# Shaping a minibinder for a DUF4258 domain-containing protein

The starting design is a 93-residue helical minibinder that rests mainly on its second and third helices. Its target is a DUF4258 domain-containing protein from Chloroflexota.

Target: MPYRVSNHAREEAQRRGIPMELIQQVMASPGQIVAAHRGRNAYQSKVEIDGALYLVRIIVELGDPTSIITVYRTSKIEKYWSSDE

Starting design: MSISKLSKKELYKKILKVAKKKAKKTSDPIELALLIGEDLIEEYGKNSKAKKIILEAASEILEEADKSDDDVETNLKIAIKFVEKVVDKFFDQ

Modelled complex:
């Protein structure tokens, strides 16, 4: 799916240790897509980094094209991971 | 108004108002940090120095929020600390 990355989202990804390759992988094959703040969606996947499990969350605004608003990782996986199933 | 013309006290008050408003919208300190950062970028992000400072502070606060409990007292502390980081970085240049 085509998407755009804003300039400040690129800078945030760099500061937060999330390489663009990882962003591309999560956007292409997200573990889950869930609702996020301000009517946005979070594309998220569990990723092992240096032996620890994190949730990488990519916050997007749907549009033509979809825009990546911000990216971050969190150790609080259960807080954001949908366990509906 | 130009952010470069504000005193330290004036900047603190303006940014604190933004942070307090967002604290009413969530009990999640990670989401709070994201919302504050986004609003500060919208208001002050045309100034390249301010944008860099806000993004640095937001990333530091997200790391702290990741280690923090989800409660009202923690959210207030996160909001205040975010504001302090931005103000301190802006005037420590």
């Amino acid at each position: 799916m085509p998407y755009r990355v804003s300039n400040h989202a690129r800078e945030e990804a760099q500061r937060r240790g999330i390489p663009m390759e990882l962003i591309q992988q999560v956007m292409a094959s997200p573990g889950q897509i869930v609702a996020a703040h301000r009517g946005r969606n979070a594309y998220q996947s569990k990723v092992e980094i240096d032996g620890a499990l994190y949730l990488v969350r990519i916050i997007v605004e749907l549009g033509d094209p979809t825009s990546i608003i911000t990216v971050y990782r969190t150790s609080k996986i259960e807080k954001y991971w949908s366990s509906d199933e | 108004m130009s952010i470069s013309k504000l005193s330290k006290k004036e900047l603190y008050k303006k940014i604190l108002k933004v942070a307090k408003k967002k604290a009413k919208k969530t009990s999640d300190p990670i989401e709070l940090a994201l919302l504050i950062g986004e609003d500060l970028i919208e208001e002050y992000g045309k100034n390249s120095k301010a944008k860099k400072i806000i993004l640095e502070a937001a990333s530091e606060i997200l790391e702290e929020a990741d280690k923090s409990d989800d409660d009202v007292e923690t959210n207030l502390k996160i909001a205040i600390k975010f504001v302090e980081k931005v103000v301190d970085k802006f005037f420590d240049q």

Binder helix 2 lies against target H37, R38 and Y72, while helix 3 crosses the target helix bearing E11, E12, R15 and R16. Binder loops reach target K76 and K79. All structures and binding outcomes here are computed, not measured.

Every change is to the binder and is judged against the running best, initially the starting design.

## Trial 1

Binder loop residue D28 pairs with target K79 and hydrogen-bonds to Y80; L62, on helix 3, rests against target R16. Do D28I and L62E make the binder stick better?

No, predicted binding is far worse. No reliable placement emerges, so lost polar contacts or lost packing are only possible explanations.

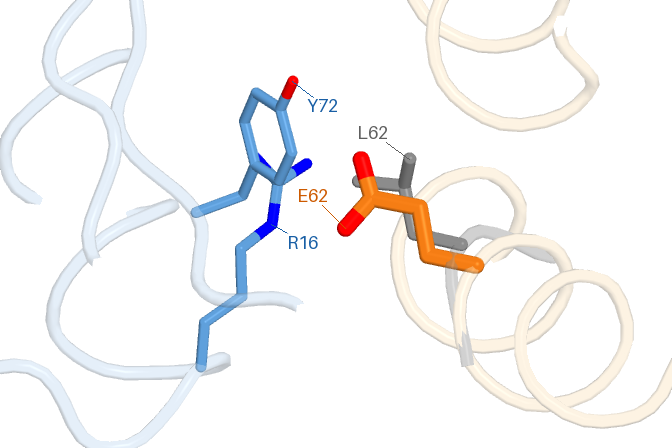
L62E is overlaid on the earlier pose near target R16 and Y72, with the old side chain gray, the new one orange and target residues blue. Dashes in these pictures mark polar contacts in a single prediction; the text follows the consensus of the predictions, so the two can differ.

## Trial 2

Binder I30 and L35, on helix 2, cover target Y72/Y80 and H37/R38 respectively; loop residue D70 pairs with target K76 and K79. With I30G, L35Y and D70E, does the binder hold on differently?

Yes, it is predicted to lose much of its hold, and its position is uncertain. Glycine removes packing and may loosen the helix, though any of these changes could contribute.

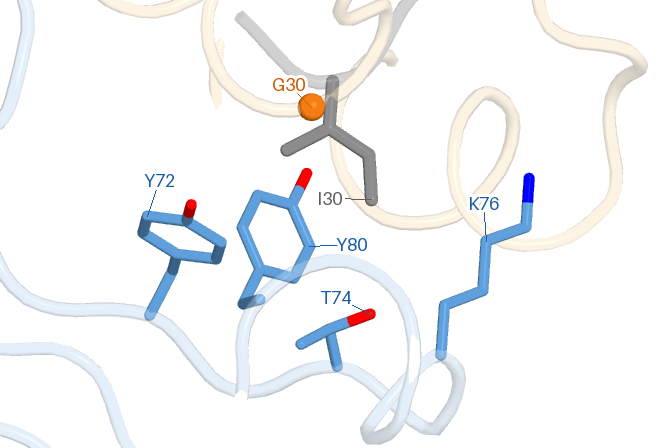
I30G is shown with target Y72, T74, K76 and Y80.

## Trial 3

Binder D28 forms a salt bridge with target K79, and the backbone of A65, on helix 3, hydrogen-bonds to target K76. Would D28N and A65V alter binding?

Yes, the model binds far more weakly, without a trustworthy pose. Asparagine drops the charge and valine suits helices less than alanine, but neither effect is isolated.

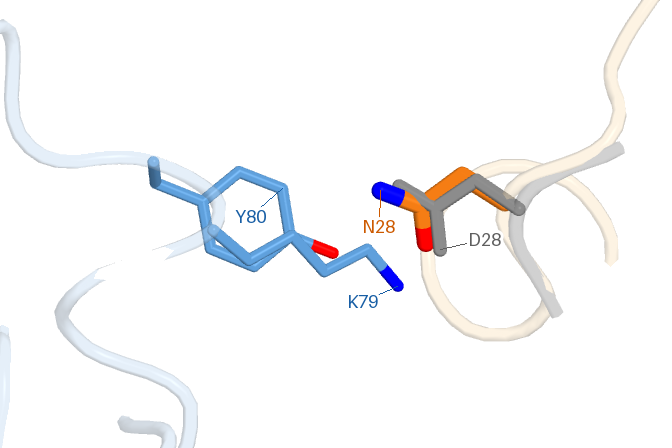
D28N is overlaid on the earlier pose beside target K79 and Y80.

## Trial 4

On binder helix 3, E56 pairs with target R15, while A58 only grazes R16. Would you keep E56D with A58S, or drop them?

Keep them: predicted binding improves, making this the running best. D56 retains the salt bridge, S58 hydrogen-bonds to target R16, and binder K51 now pairs with target E11. The small hydroxyl plausibly satisfies the arginine without crowding it.

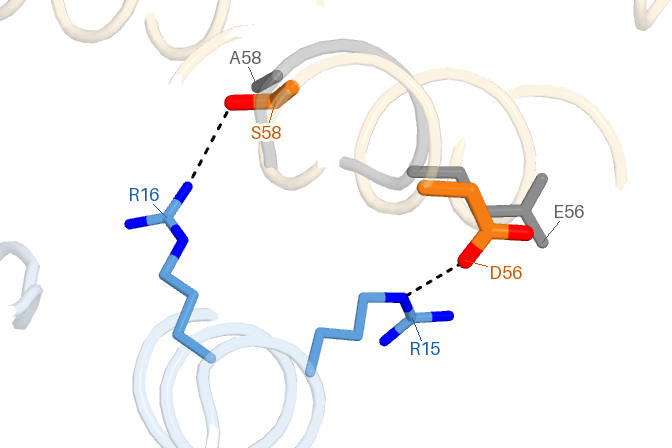
E56D and A58S are shown with target R15 and R16.

## Trial 5

Binder E38 pairs with target R38 and R40, L55 lies over target E11, E12 and R15, and the S68 backbone bonds to target K76. Is binding enhanced by E38L, L55F and S68T?

No, the prediction is sharply diminished. F55 also reaches target H8 and T68 keeps the backbone bond, but L38 trades its salt bridges for contact with target I69. Leaving those arginines without this acid is probably costly.

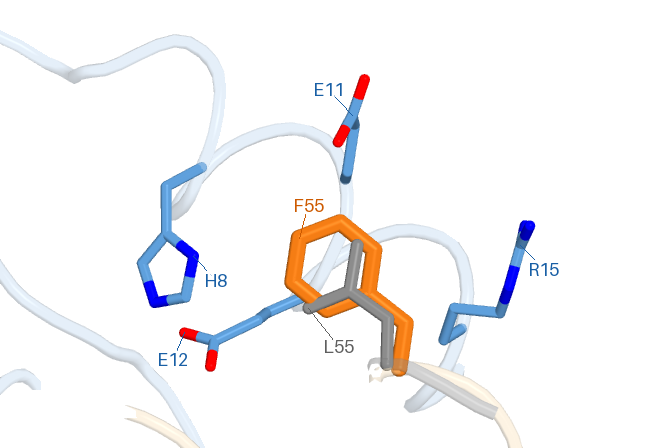
L55F is shown with target H8, E11, E12 and R15.

## Trial 6

Binder I30 nestles against target Y72 and Y80; D66, on helix 3, hydrogen-bonds to target T74 and S75. Do I30D and D66H improve the grip?

No, it is predicted to be much worse. D30 bonds to target T74 but leaves Y80, while H66 bonds to the target R73 backbone and abandons S75. Histidine may fit this polar loop poorly.

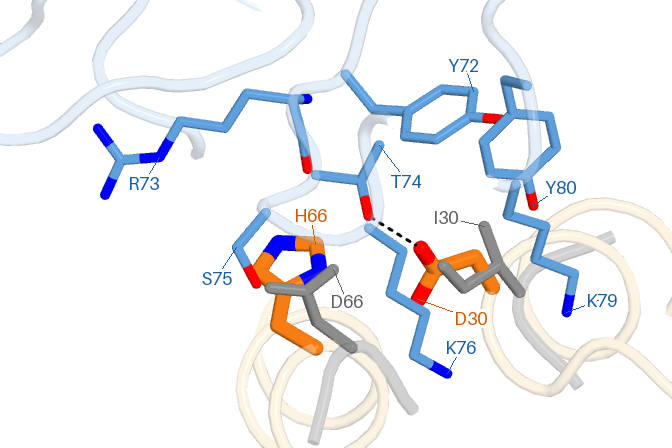
D66H and I30D are shown with target Y72 through K76, K79 and Y80.

## Trial 7

Binder I30 touches target Y72 and Y80, K52 skims target R15, and L62 leans on R16. If we swap in I30W, K52I and L62R, does the hold change?

Yes, the modelled hold weakens greatly. The binder shifts, W30 meets target I59, T70 and Y72, and I52 has no lasting partner. R62 pairs with target E12 but sits near positive R16, so repulsion and bulk may both matter.

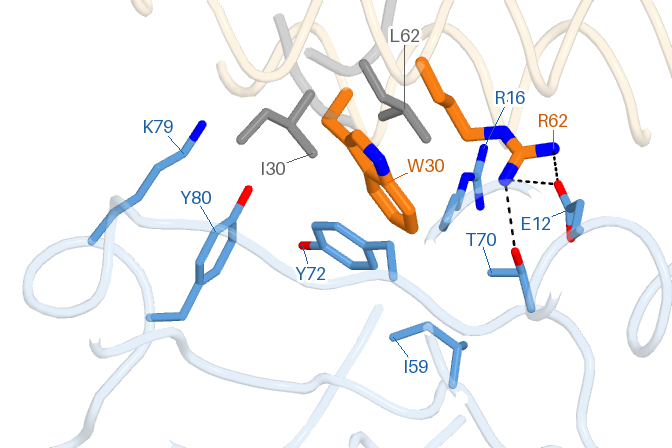
I30W and L62R are shown with target E12, R16, I59, T70, Y72, K79 and Y80.

## Trial 8

Along binder helix 3, L55 covers target E11, E12 and R15, D56 pairs with R15, and L62 touches R16. Would L55M, D56N and L62Y bind differently from the running best?

Yes, far more weakly in the prediction. M55 contacts target H8 and E11, N56 offers R15 only a hydrogen bond, and Y62 reaches Y72 and the R73 backbone. Binder S58 and S59 lose their bonds to target R16, suggesting that both arginines are less well served.

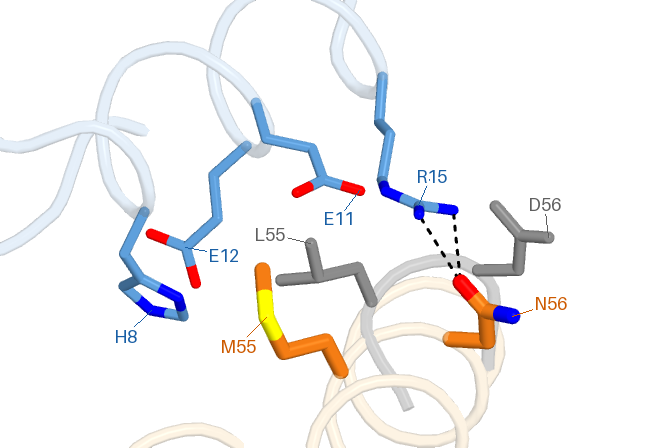
L55M and D56N are shown with target H8, E11, E12 and R15.

## Trial 9

Binder D39, on helix 2, pairs with target R38, and L55 sits on target E11, E12 and R15. Are D39T and L55F worth keeping?

Drop them; predicted binding suffers. T39 hardly reaches target R38, F55 exchanges target E12 for H8, and binder L35 loses its packing. The missing salt bridge and the larger ring are both plausible causes.

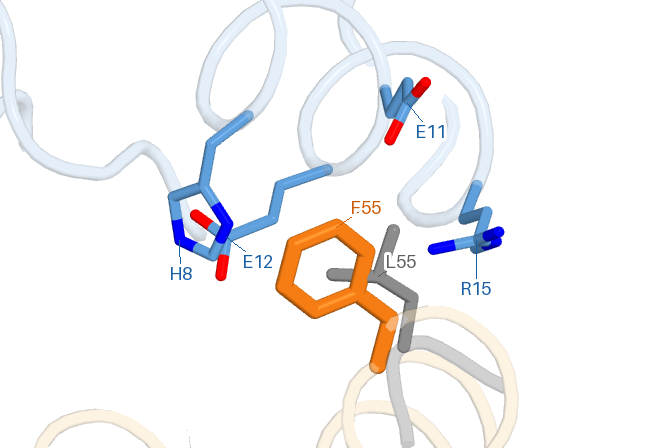
L55F is shown beside target H8, E11, E12 and R15.

## Trial 10

Binder I30 lies against target Y72 and Y80, and D66 grips target T74 and S75. Is binding enhanced by I30D with D66N?

No, computed binding falls steeply. D30 touches target Y72 and bonds to Y80; N66 keeps T74 and the S75 backbone but loses the S75 side chain. Asparagine may be a weaker acceptor here, although I30D accompanies both substitutions so far at 66 and could explain either loss.

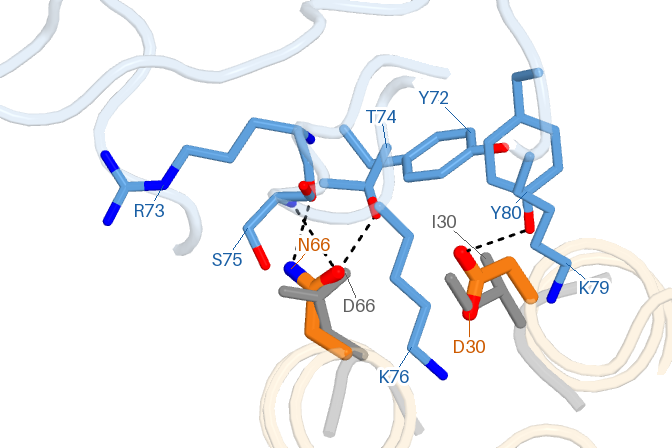
D66N and I30D are shown with target Y72 through K76, K79 and Y80.

## Trial 11

Binder D56 pairs with target R15, while E63, also on helix 3, has no consistent partner. Do D56E and E63I make it stick better?

No, predicted binding stays roughly level, and the running best stands. E56 keeps the bridge and I63 finds no steady contact. Either acid seems adequate at 56, which points tentatively to A58S as the source of trial 4's gain.

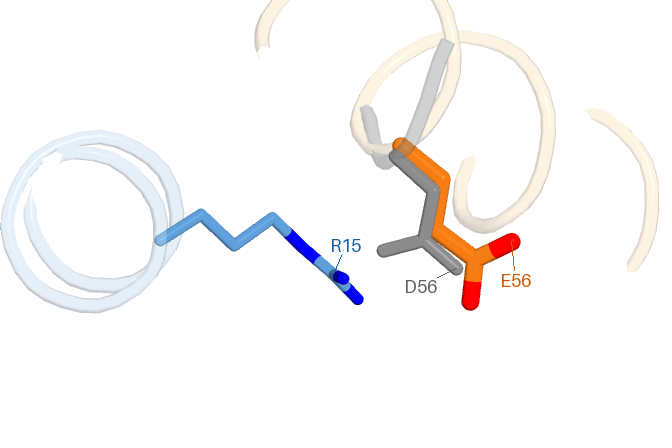
D56E is shown with target R15.

## Trial 12

Binder L55 contacts target E11, E12 and R15, and L62 contacts R16. With L55H and L62V, does the binder hold on differently?

Not really; the prediction is much as before, and neither change is retained. H55 adds contact with target H8 and a hydrogen bond to E12, while V62 nearly loses R16. Gains and losses may cancel.

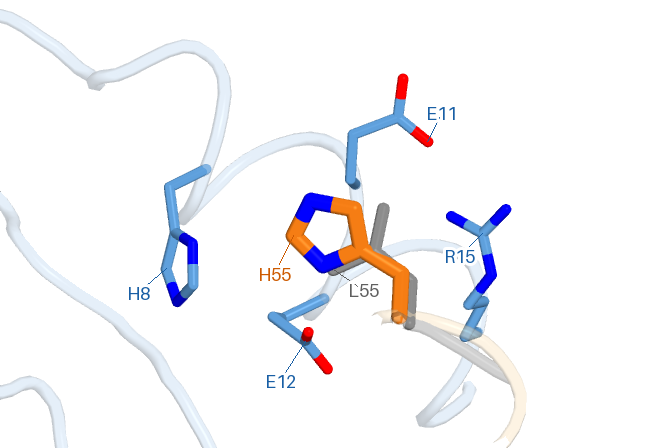
L55H is shown with target H8, E11, E12 and R15.

## Trial 13

Binder G37, on helix 2, makes no regular contact; L55 rests on target E11, E12 and R15. Would G37S and L55V alter binding?

Yes, it is predicted to be stronger, and this becomes the running best. V55 keeps the same partners, S37 brushes target E12, and binder L34 regains contact with target H37. Valine may allow closer seating, or replacing glycine may steady the helix.

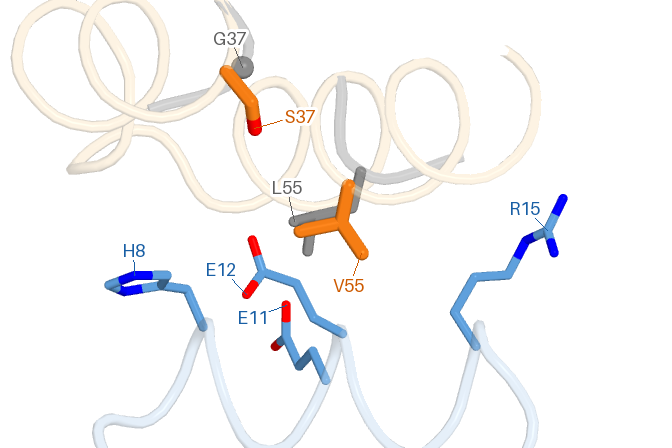
L55V and G37S are shown with target H8, E11, E12 and R15.

## Trial 14

Binder S58 hydrogen-bonds to target R16, the A65 backbone to K76, and D66 to T74 and S75. Would you keep S58R, A65R and D66S?

Drop them; predicted binding suffers badly, with no dependable pose. Adding arginines while removing an acid probably sits poorly against this positive surface.

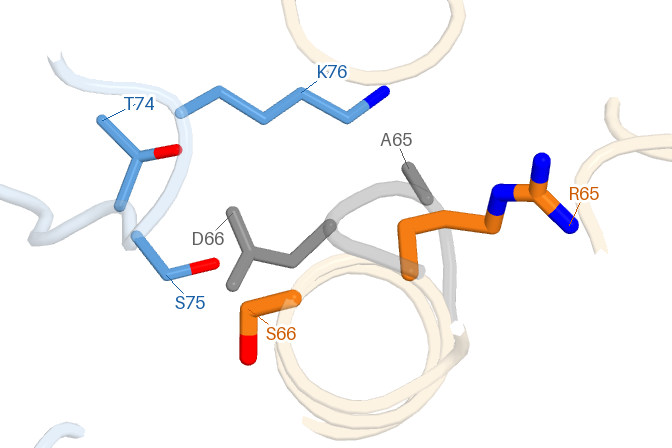
D66S and A65R are overlaid on the earlier pose beside target T74, S75 and K76.

## Trial 15

Binder K25, on helix 1, has no stable partner, I30 touches target Y72 and Y80, and I41, on helix 2, touches target H8. Is binding enhanced by K25E, I30E and I41Y?

Yes, predicted binding is enhanced, giving a new running best. E30 stays against target Y72, hydrogen-bonds to T74 and Y80, and pairs with K79. Y41 remains on target H8, and E25 grazes target R38. Glutamate seems to span partners that shorter aspartate could not reach together, though credit belongs to the whole set.

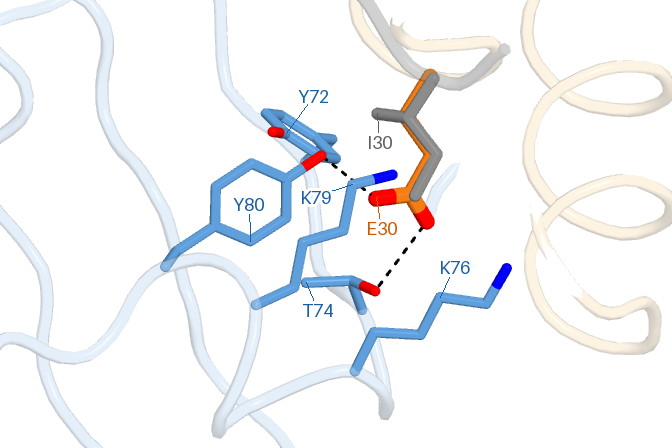
I30E is shown with target Y72, T74, K76, K79 and Y80.

## Trial 16

Binder D28 engages target K79 and Y80, S37 now hydrogen-bonds to target H8, and D39 pairs with target R38. Do D28S, S37T and D39E improve binding?

No, the prediction hardly moves, so none is carried forward. S28 bonds to target K79, T37 skims E12, and E39 keeps its bridge. Binder E30, which also pairs with target K76 here, may make the charge at 28 dispensable.

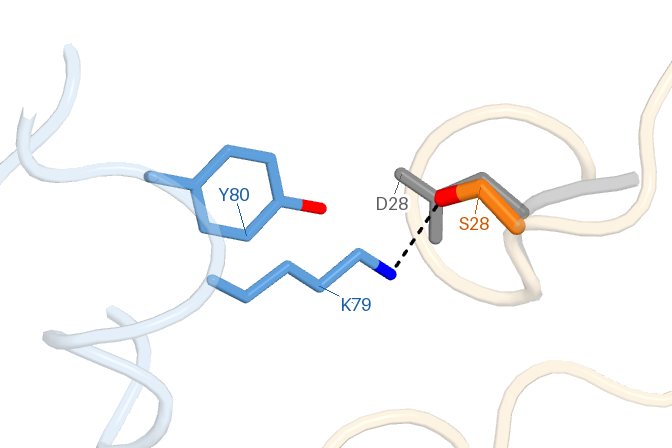
D28S is shown with target K79 and Y80.

## Trial 17

Binder K22, on helix 1, sits near the similarly charged target R38, and E31, on helix 2, leans on target H37. Do K22V and E31I change the hold?

Not really; it is predicted to be about the same, and the running best stays. V22 scarcely meets target R38 and I31 still touches H37. Relief from repulsion may be offset by binder E30 losing its bridge to target K79.

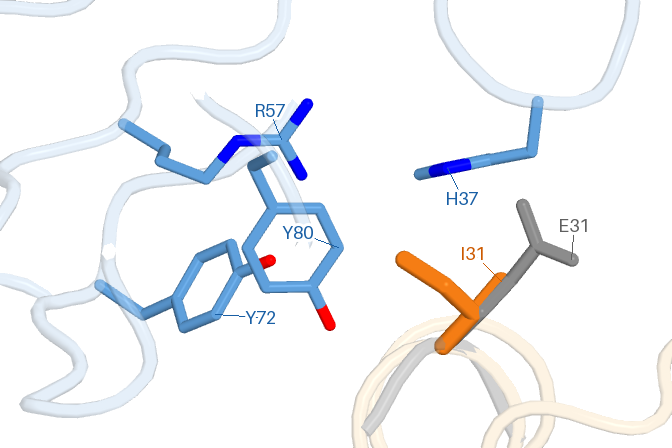
E31I is shown with target H37, R57, Y72 and Y80.

## What the predictions favor

The overall best comes from trial 15 and carries K25E, I30E, G37S, I41Y, L55V, E56D and A58S. It is predicted to bind far better than the start, with a confidently modelled interface.

Final design: MSISKLSKKELYKKILKVAKKKAKETSDPEELALLISEDLYEEYGKNSKAKKIIVDASSEILEEADKSDDDVETNLKIAIKFVEKVVDKFFDQ

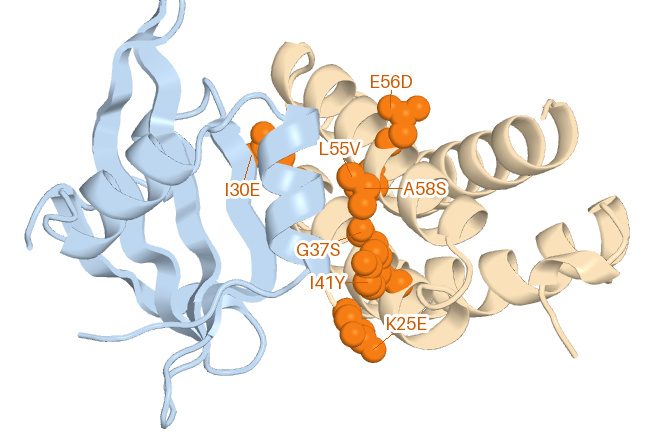
The final complex shows the target in pale blue, the binder in pale orange and the changed side chains as orange spheres.

The predictions favor acids facing this target's positive residues: binder 38 and 39 toward target R38, 56 toward R15, and 30 and 70 toward K79. Glutamate at binder 30 also serves target T74 and Y80, while aspartate at 66 fits the target T74/S75 loop. Serines at binder 58 and 59 suit target R16.

Between these polar contacts, the models favor moderate hydrophobic side chains: leucines at binder 34, 35 and 62, and valine at 55. Binder S37 and Y41 meet target H8.

Changes to approach cautiously include arginine near target R16 or K76, phenylalanine at binder 55, large replacements at 62, and loss of the acids at 38, 39, 56 or 66. Each appears in weaker predicted designs, though always alongside other changes.